The target is nitrogen regulatory protein P-II from Acidithiobacillus.

Target sequence: MHRISAMVQSSRIEDVCKALSVLDVADLTVTEAHGFGRQRGHTTLYPSDGQPFDLLPKAKIEVVVARERLSEVVGFITKAANTGNFGAGKIFVSEILKMVNII

Starting minibinder sequence: SREQLRKEIVTVLQNIRYALESYQKKNGVDLSKEIKKIKDFIKAERKAGDVKKQGRLALKYIEKLIKYIAKIDEDLADYINLQKLIMRDAINN

In silico complex, binder last:
């Protein structure tokens, strides 16, 4: 099992969720956030001197998929989130060692 | 299974093709030769008798493609590298 975490522009949330609903994926979660990446050249979220950073509204969309569906789901998220992927967001892929239900 | 692996390899190649085509359209950079190469690998993979061998040939090209694209756009190259890692894992398992 793998977890896909996609950081996408807030404006793309509905389209990404629609694409994922077509795929019947499990464990979909959406979290609102603000952030910046390497395009800004900054590696520190909070500057020591309190100078303003351009934090842009983002959403984190997370799903859990079987290994065999990984390429398909990444492709659907990419198409729904943006074309070209430059500055549109980021995708993280991680292997789940173990997943258990809470009783 | 062999046919599930073929499907995964083709899906990875289609994701790369989509990314290249979208980048070309959005940024006006001519990637026609690279897109053609990916389309050719898709066709070859669909017809391949030895799915893993054909997939490894595609991986060799994708490694060269990443180096070339990195000179143009690092984010596009990183996306293609994610796709390469997915394909390589599928072939090796």

All structures and binding effects described here are predicted by computation, and none has been measured at the bench.

## Candidate 1: N15T

N15T, in helix 1 of the binder, lowers predicted affinity relative to the starting design, our first template. Asn15 hydrogen-bonds to the backbone of target Ser71. Threonine may be too short to do so, but the mutant complex is too uncertain to read contacts from. Asn15 stays.

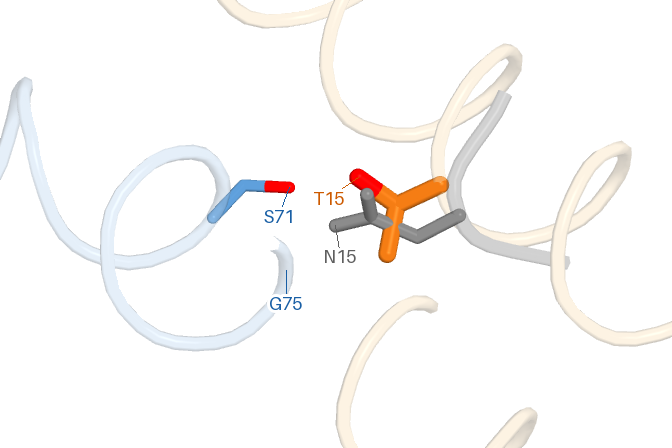
N15T, with the old side chain in gray, the new one in orange, and target Ser71 and Gly75 in blue. Each close-up shows one of several predicted models, with close polar atoms joined by dashes; the text counts only contacts that most of the models share.

## Candidate 2: Y23H

Predicted binding is essentially unchanged by Y23H, further along helix 1. Neither ring makes a lasting contact with the target. Binder Glu8 comes near the like-charged target Glu68, apparently at little cost, and the template keeps its tyrosine.

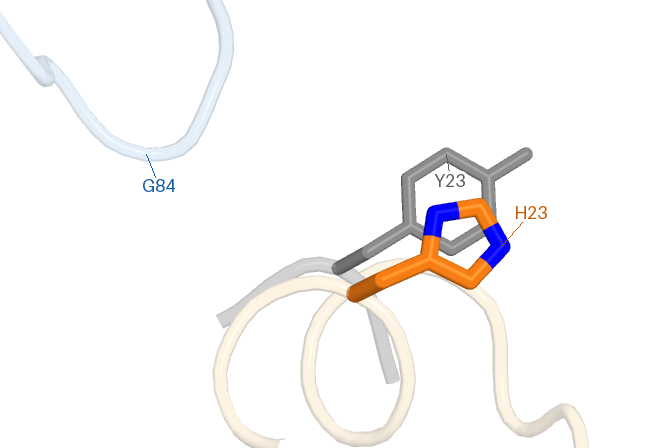
Y23H beside target Gly84.

## Candidate 3: E74W

E74W, in helix 4, is level with the template by the score and is not kept. Glu74 only grazes target Arg38, so there is little to lose, and tryptophan finds no steady partner. Small gains and losses of packing elsewhere seem to cancel.

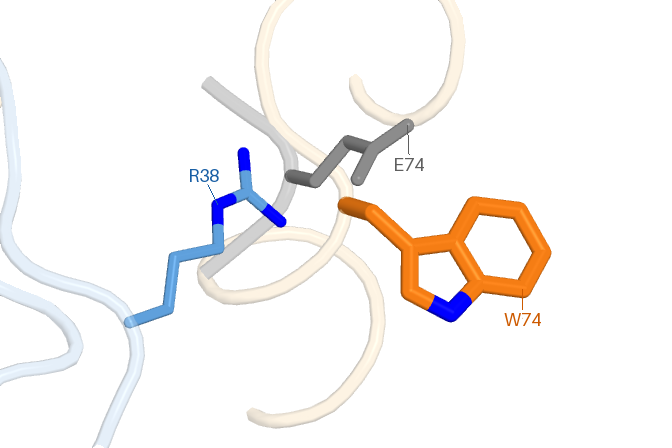
E74W with target Arg38.

## Candidate 4: Q54L

With Q54L, predicted affinity is about the same. This helix 3 position lies outside the interface with either side chain, so a more hydrophobic residue has no target surface to bury. Gln54 remains.

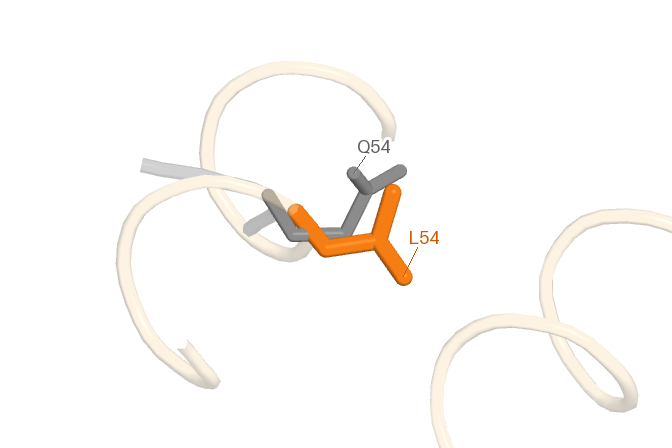
Q54L, with no target residue near enough to show.

## Candidate 5: L76Y

L76Y, in helix 4, leaves predicted binding where it was. In this template neither leucine nor tyrosine consistently reaches the target. Binder Asn15 picks up a further hydrogen bond to target Ser71 without evident benefit, and the mutation is set aside.

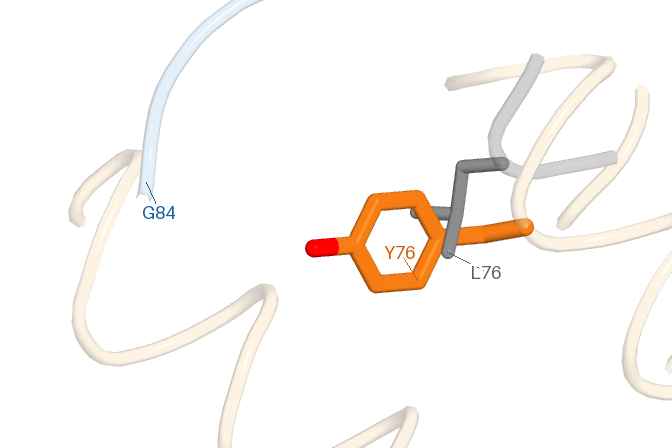
L76Y near target Gly84.

## Candidate 6: N15Q

N15Q is about as likely to bind as the template, by the model. The longer amide gives up the backbone hydrogen bond to target Ser71 and lies against target Glu72, while binder Thr11 and Tyr18 lose some packing. Binder Gln83 now hydrogen-bonds to Ser71 instead, which may explain why glutamine is tolerated where threonine is not. The template retains Asn15.

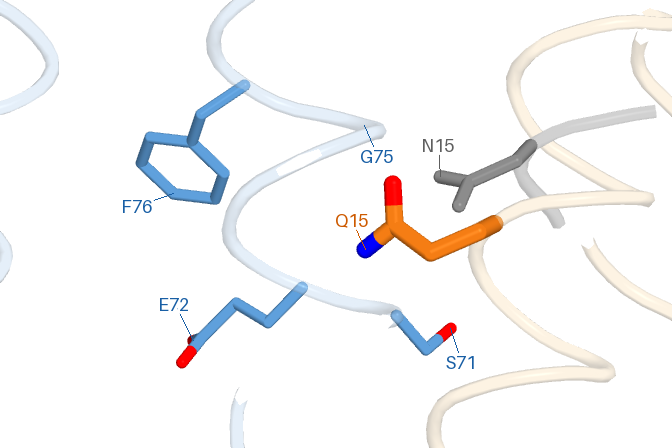
N15Q among target Ser71, Glu72, Gly75 and Phe76.

## Candidate 7: K26Y

Predicted binding is stronger with K26Y, late in helix 1. Lys26 has no stable partner, whereas the tyrosine rests on Gly84 in a target loop. Glycine leaves its backbone exposed, a good surface for a flat ring.

The surrounding loop is also more fully engaged: binder Ser22 hydrogen-bonds to target Asn82, and binder Asp75 and Tyr79 meet target Gly87 and Phe86, respectively. The gain plausibly comes from this whole patch. K26Y enters the template.

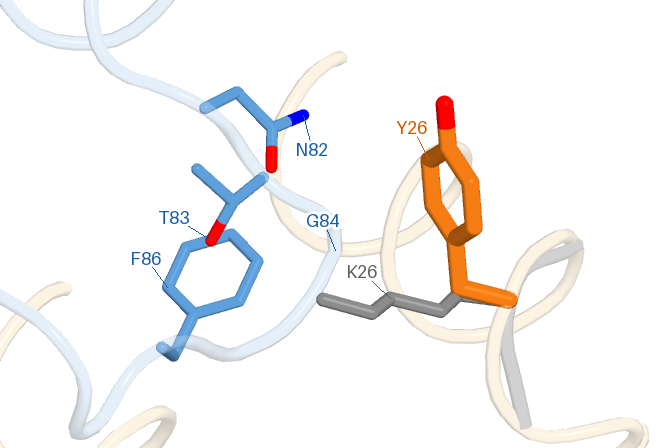
K26Y with target Asn82, Thr83, Gly84 and Phe86.

## Candidate 8: Y18L

Y18L, in helix 1, reduces predicted binding. In the current template Tyr18 lies against target Lys79 and hydrogen-bonds to target Asn82. Leucine does neither, and the hydrogen bond from binder Tyr79 to target Thr78 goes too. Hydrophobicity alone seems a poor substitute for the ring's reach and hydroxyl, so Tyr18 stays.

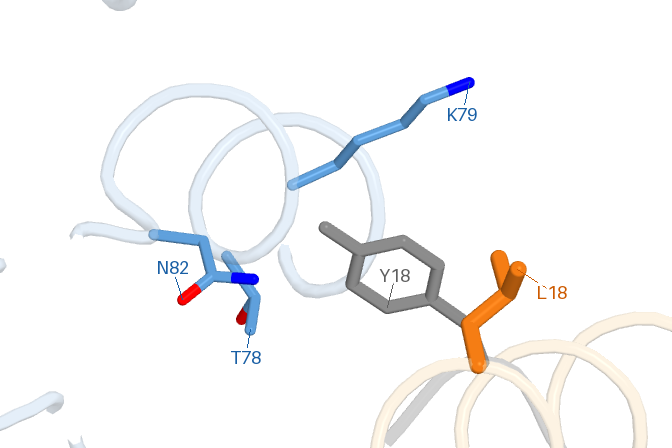
Y18L facing target Thr78, Lys79 and Asn82.

## Candidate 9: Y18R

Y18R is inferior to the template by the score and is dropped. Arginine has length and hydrogen-bond donors, yet it holds none of the tyrosine's contacts, perhaps because target Lys79 is also positive. The disturbance extends to helix 4, where binder Asp75 loses its salt bridge to target Arg38 and binder Ile86 its backbone hydrogen bond to target Arg67.

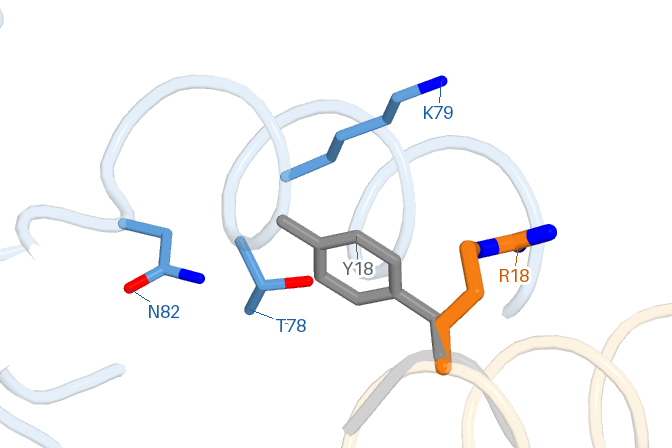
Y18R alongside target Thr78, Lys79 and Asn82.

## Candidate 10: V12A

V12A, in helix 1, gives higher predicted affinity. Valine and alanine both merely brush target Ser71, so the effect is probably indirect. Binder Gln4 now packs against target Glu68 and binder Tyr18 against target Thr78, while binder Ile86 and Asp89 let go of target Arg67, giving up a salt bridge in the process. A smaller side chain may let helix 1 settle more comfortably. The template becomes V12A/K26Y.

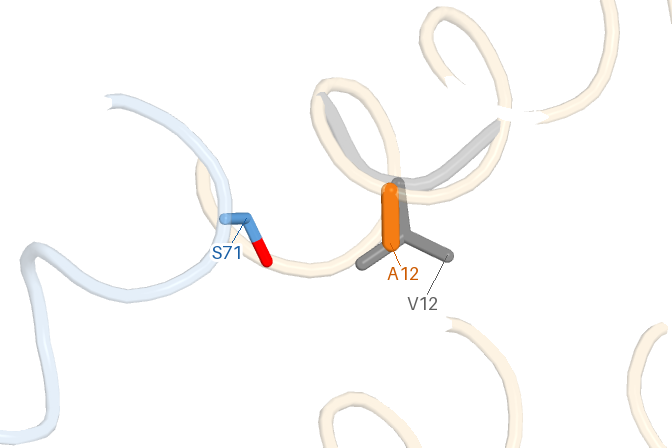
V12A next to target Ser71.

## Candidate 11: Y18D

Predicted binding is much weaker with Y18D. Aspartate still touches target Lys79 and even forms a salt bridge with it, but loses the tyrosine's contacts with target Thr78 and Asn82. Binder Ala19 also leaves target Phe86, and binder Tyr79 no longer hydrogen-bonds to Thr78. An ion pair apparently cannot repay those losses, and the template stands.

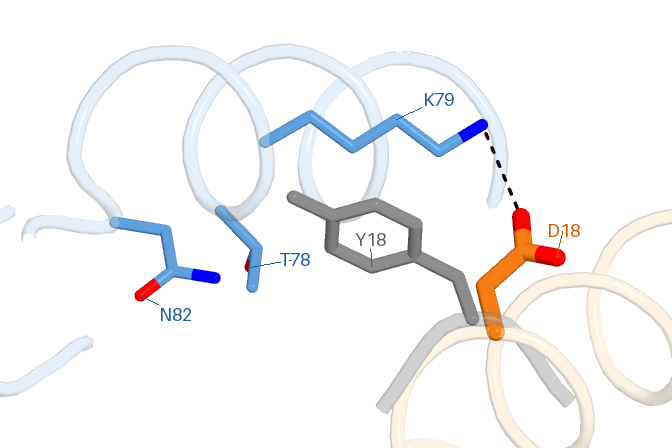
Y18D with target Thr78, Lys79 and Asn82.

## Candidate 12: L76Q

L76Q makes the design less likely to bind, by the model. Unlike in the starting design, Leu76 now sits against target Phe86. Glutamine loses that contact, binder Ala19 and Tyr79 come off the same ring, and binder Asp75 leaves target Gly87. Given the earlier tolerance of tyrosine, the position seems to want substantial nonpolar surface. Leu76 is retained.

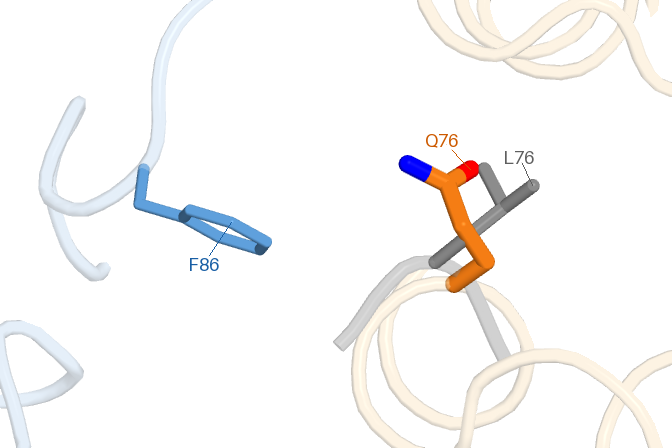
L76Q beside target Phe86.

## Candidate 13: Y79S

With Y79S, in helix 4, predicted affinity is far lower. Binder Tyr79 spans target Val74, Thr78 and Phe86 and hydrogen-bonds to the threonine. Serine keeps a hydroxyl but reaches none of them. Binder Ala19, Asp75 and Leu76 also lose packing on the target's Phe86–Gly87 segment, suggesting that the ring organizes its neighbors. The tyrosine stays.

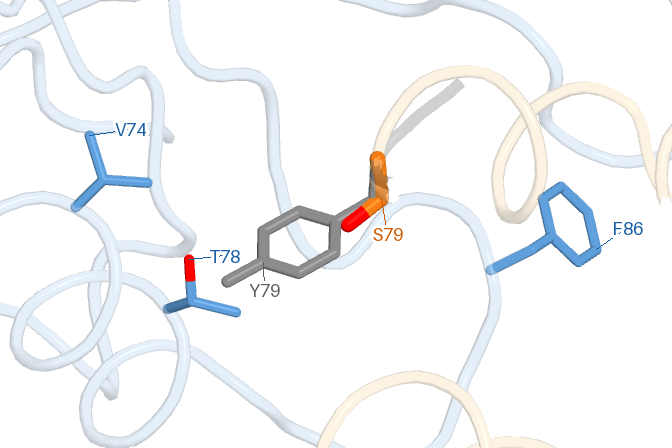
Y79S with target Val74, Thr78 and Phe86.

## Candidate 14: D75Y

D75Y, early in helix 4, weakens predicted binding. Tyrosine preserves the aspartate's packing on target Phe86 and Gly87, but can only lean on target Arg38 where the carboxylate makes a salt bridge. The lost charge pairing is the likeliest cause, and Asp75 is kept.

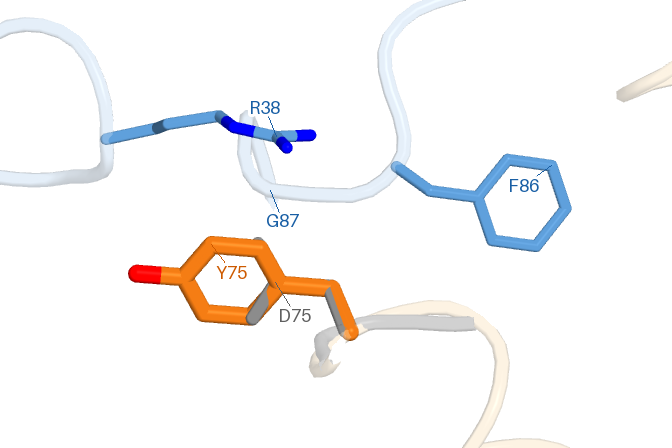
D75Y amid target Arg38, Phe86 and Gly87.

## Candidate 15: E8S

Predicted binding is reduced by E8S, in helix 1. Glu8 forms a salt bridge with target Arg67 and packs against target Glu68, whereas the short, neutral serine only skims the surface. Binder Asp89 and Asn93 take up Arg67, but this seemingly falls short of compensating, and binder Gln4 loses Glu68 as well. The mutation is not carried forward.

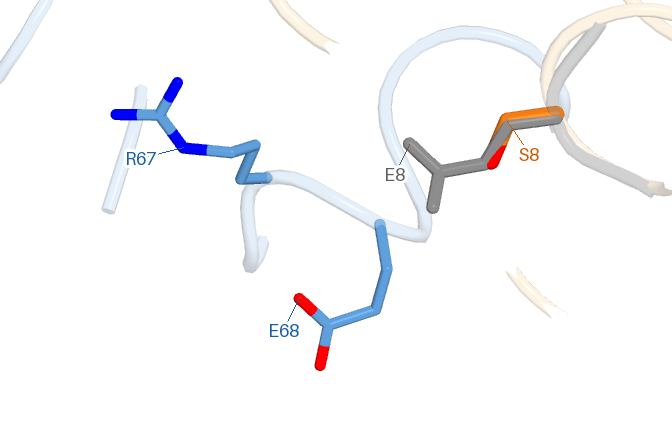
E8S opposite target Arg67 and Glu68.

## Candidate 16: Q4N

Q4N, near the start of helix 1, is inferior by the score. Gln4 rests against target Glu68, while asparagine has no persistent contact. The amide is the same and the chain one methylene shorter, so this looks like a matter of reach. Gln4 remains.

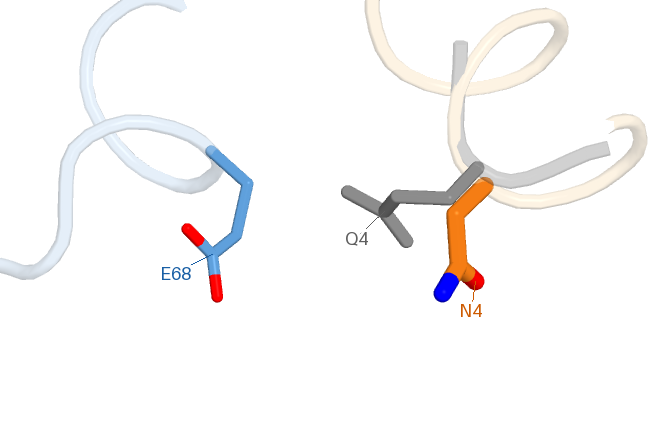
Q4N near target Glu68.

## Candidate 17: Q83N

Predicted binding is improved by Q83N, in helix 4. Both amides make only glancing contact with target Val74. Elsewhere, binder Tyr23 takes over from binder Tyr79 against target Phe86, but the contacts do not clearly explain the gain. The template is now V12A/K26Y/Q83N.

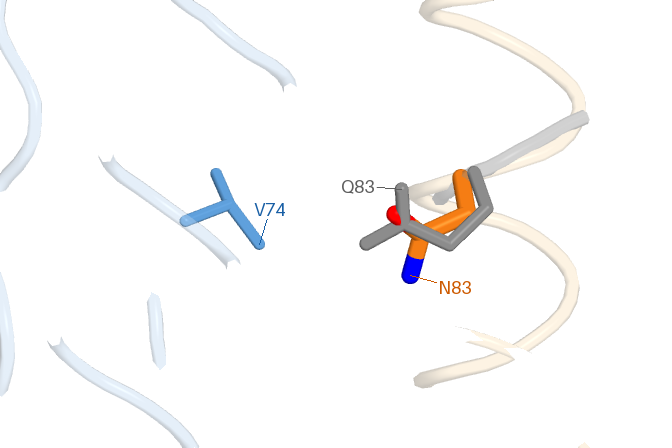
Q83N next to target Val74.

## Candidate 18: Y18D

On this template, Y18D lowers predicted affinity. The tyrosine's packing on target Thr78 and Lys79 and its hydrogen bond to target Asn82 give way to a marginal touch on Lys79, this time without a salt bridge. Aspartate again appears too small to cover the site, and Tyr18 stays.

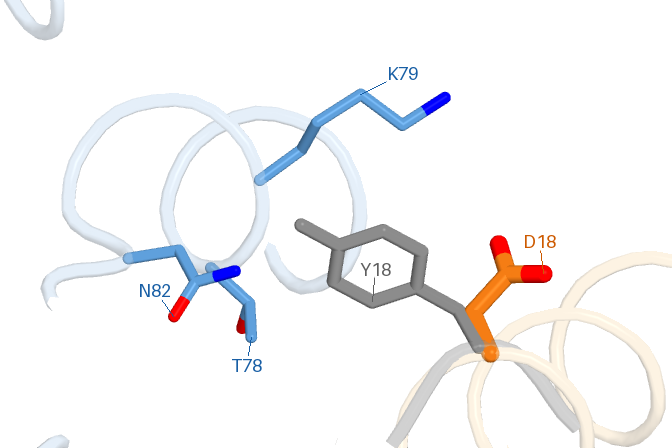
Y18D shown against target Thr78, Lys79 and Asn82.

## What the predictions favor

The best design overall is V12A/K26Y/Q83N, with a confidently modelled interface and far stronger predicted binding than the start.

Final sequence: SREQLRKEIVTALQNIRYALESYQKYNGVDLSKEIKKIKDFIKAERKAGDVKKQGRLALKYIEKLIKYIAKIDEDLADYINLNKLIMRDAINN

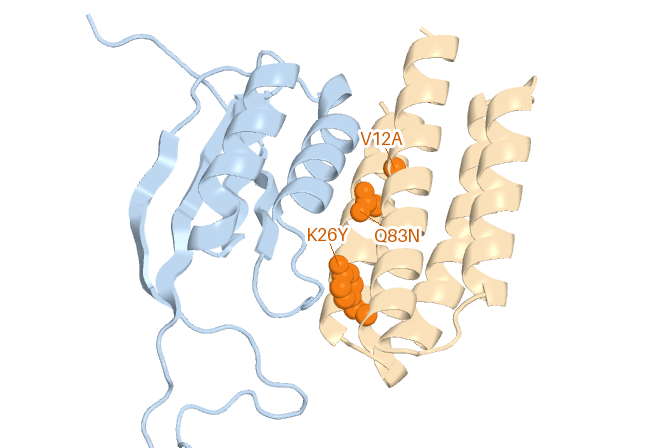
The whole final complex, with the target in pale blue, the binder in pale orange and the side chains changed from the start as orange spheres.

The predictions favor a binder that lays helices 1 and 4 along the target's Arg67–Lys79 helix and the loop after it. Binder Tyr18 and Tyr79 carry the center, each combining broad ring packing with a hydrogen bond, and the largest losses come from replacing them with small polar residues. The target loop suits aromatic and nonpolar partners: binder Tyr26 covers its Gly84, and binder Ala19, Tyr23 and Leu76 gather around its Phe86. Binder Leu82 adds hydrophobic packing on target Ile91 and Val93, as binder Ile86 does on target Leu70, though neither position is varied here.

Around that core, the model prefers acids opposite the target's arginines, with binder Glu8 at Arg67 and binder Asp75, joined by Glu74 and Asp78, at Arg38. On the binder it also favors glutamine's reach at position 4, an amide at 15, and the smaller alanine and asparagine at 12 and 83. The changes to avoid, by these predictions, are replacing either central tyrosine, removing the charge of Glu8 or Asp75, shortening Gln4 or Asn15, and putting a polar amide at position 76. Adding hydrophobic bulk where it meets no target surface brings no predicted benefit.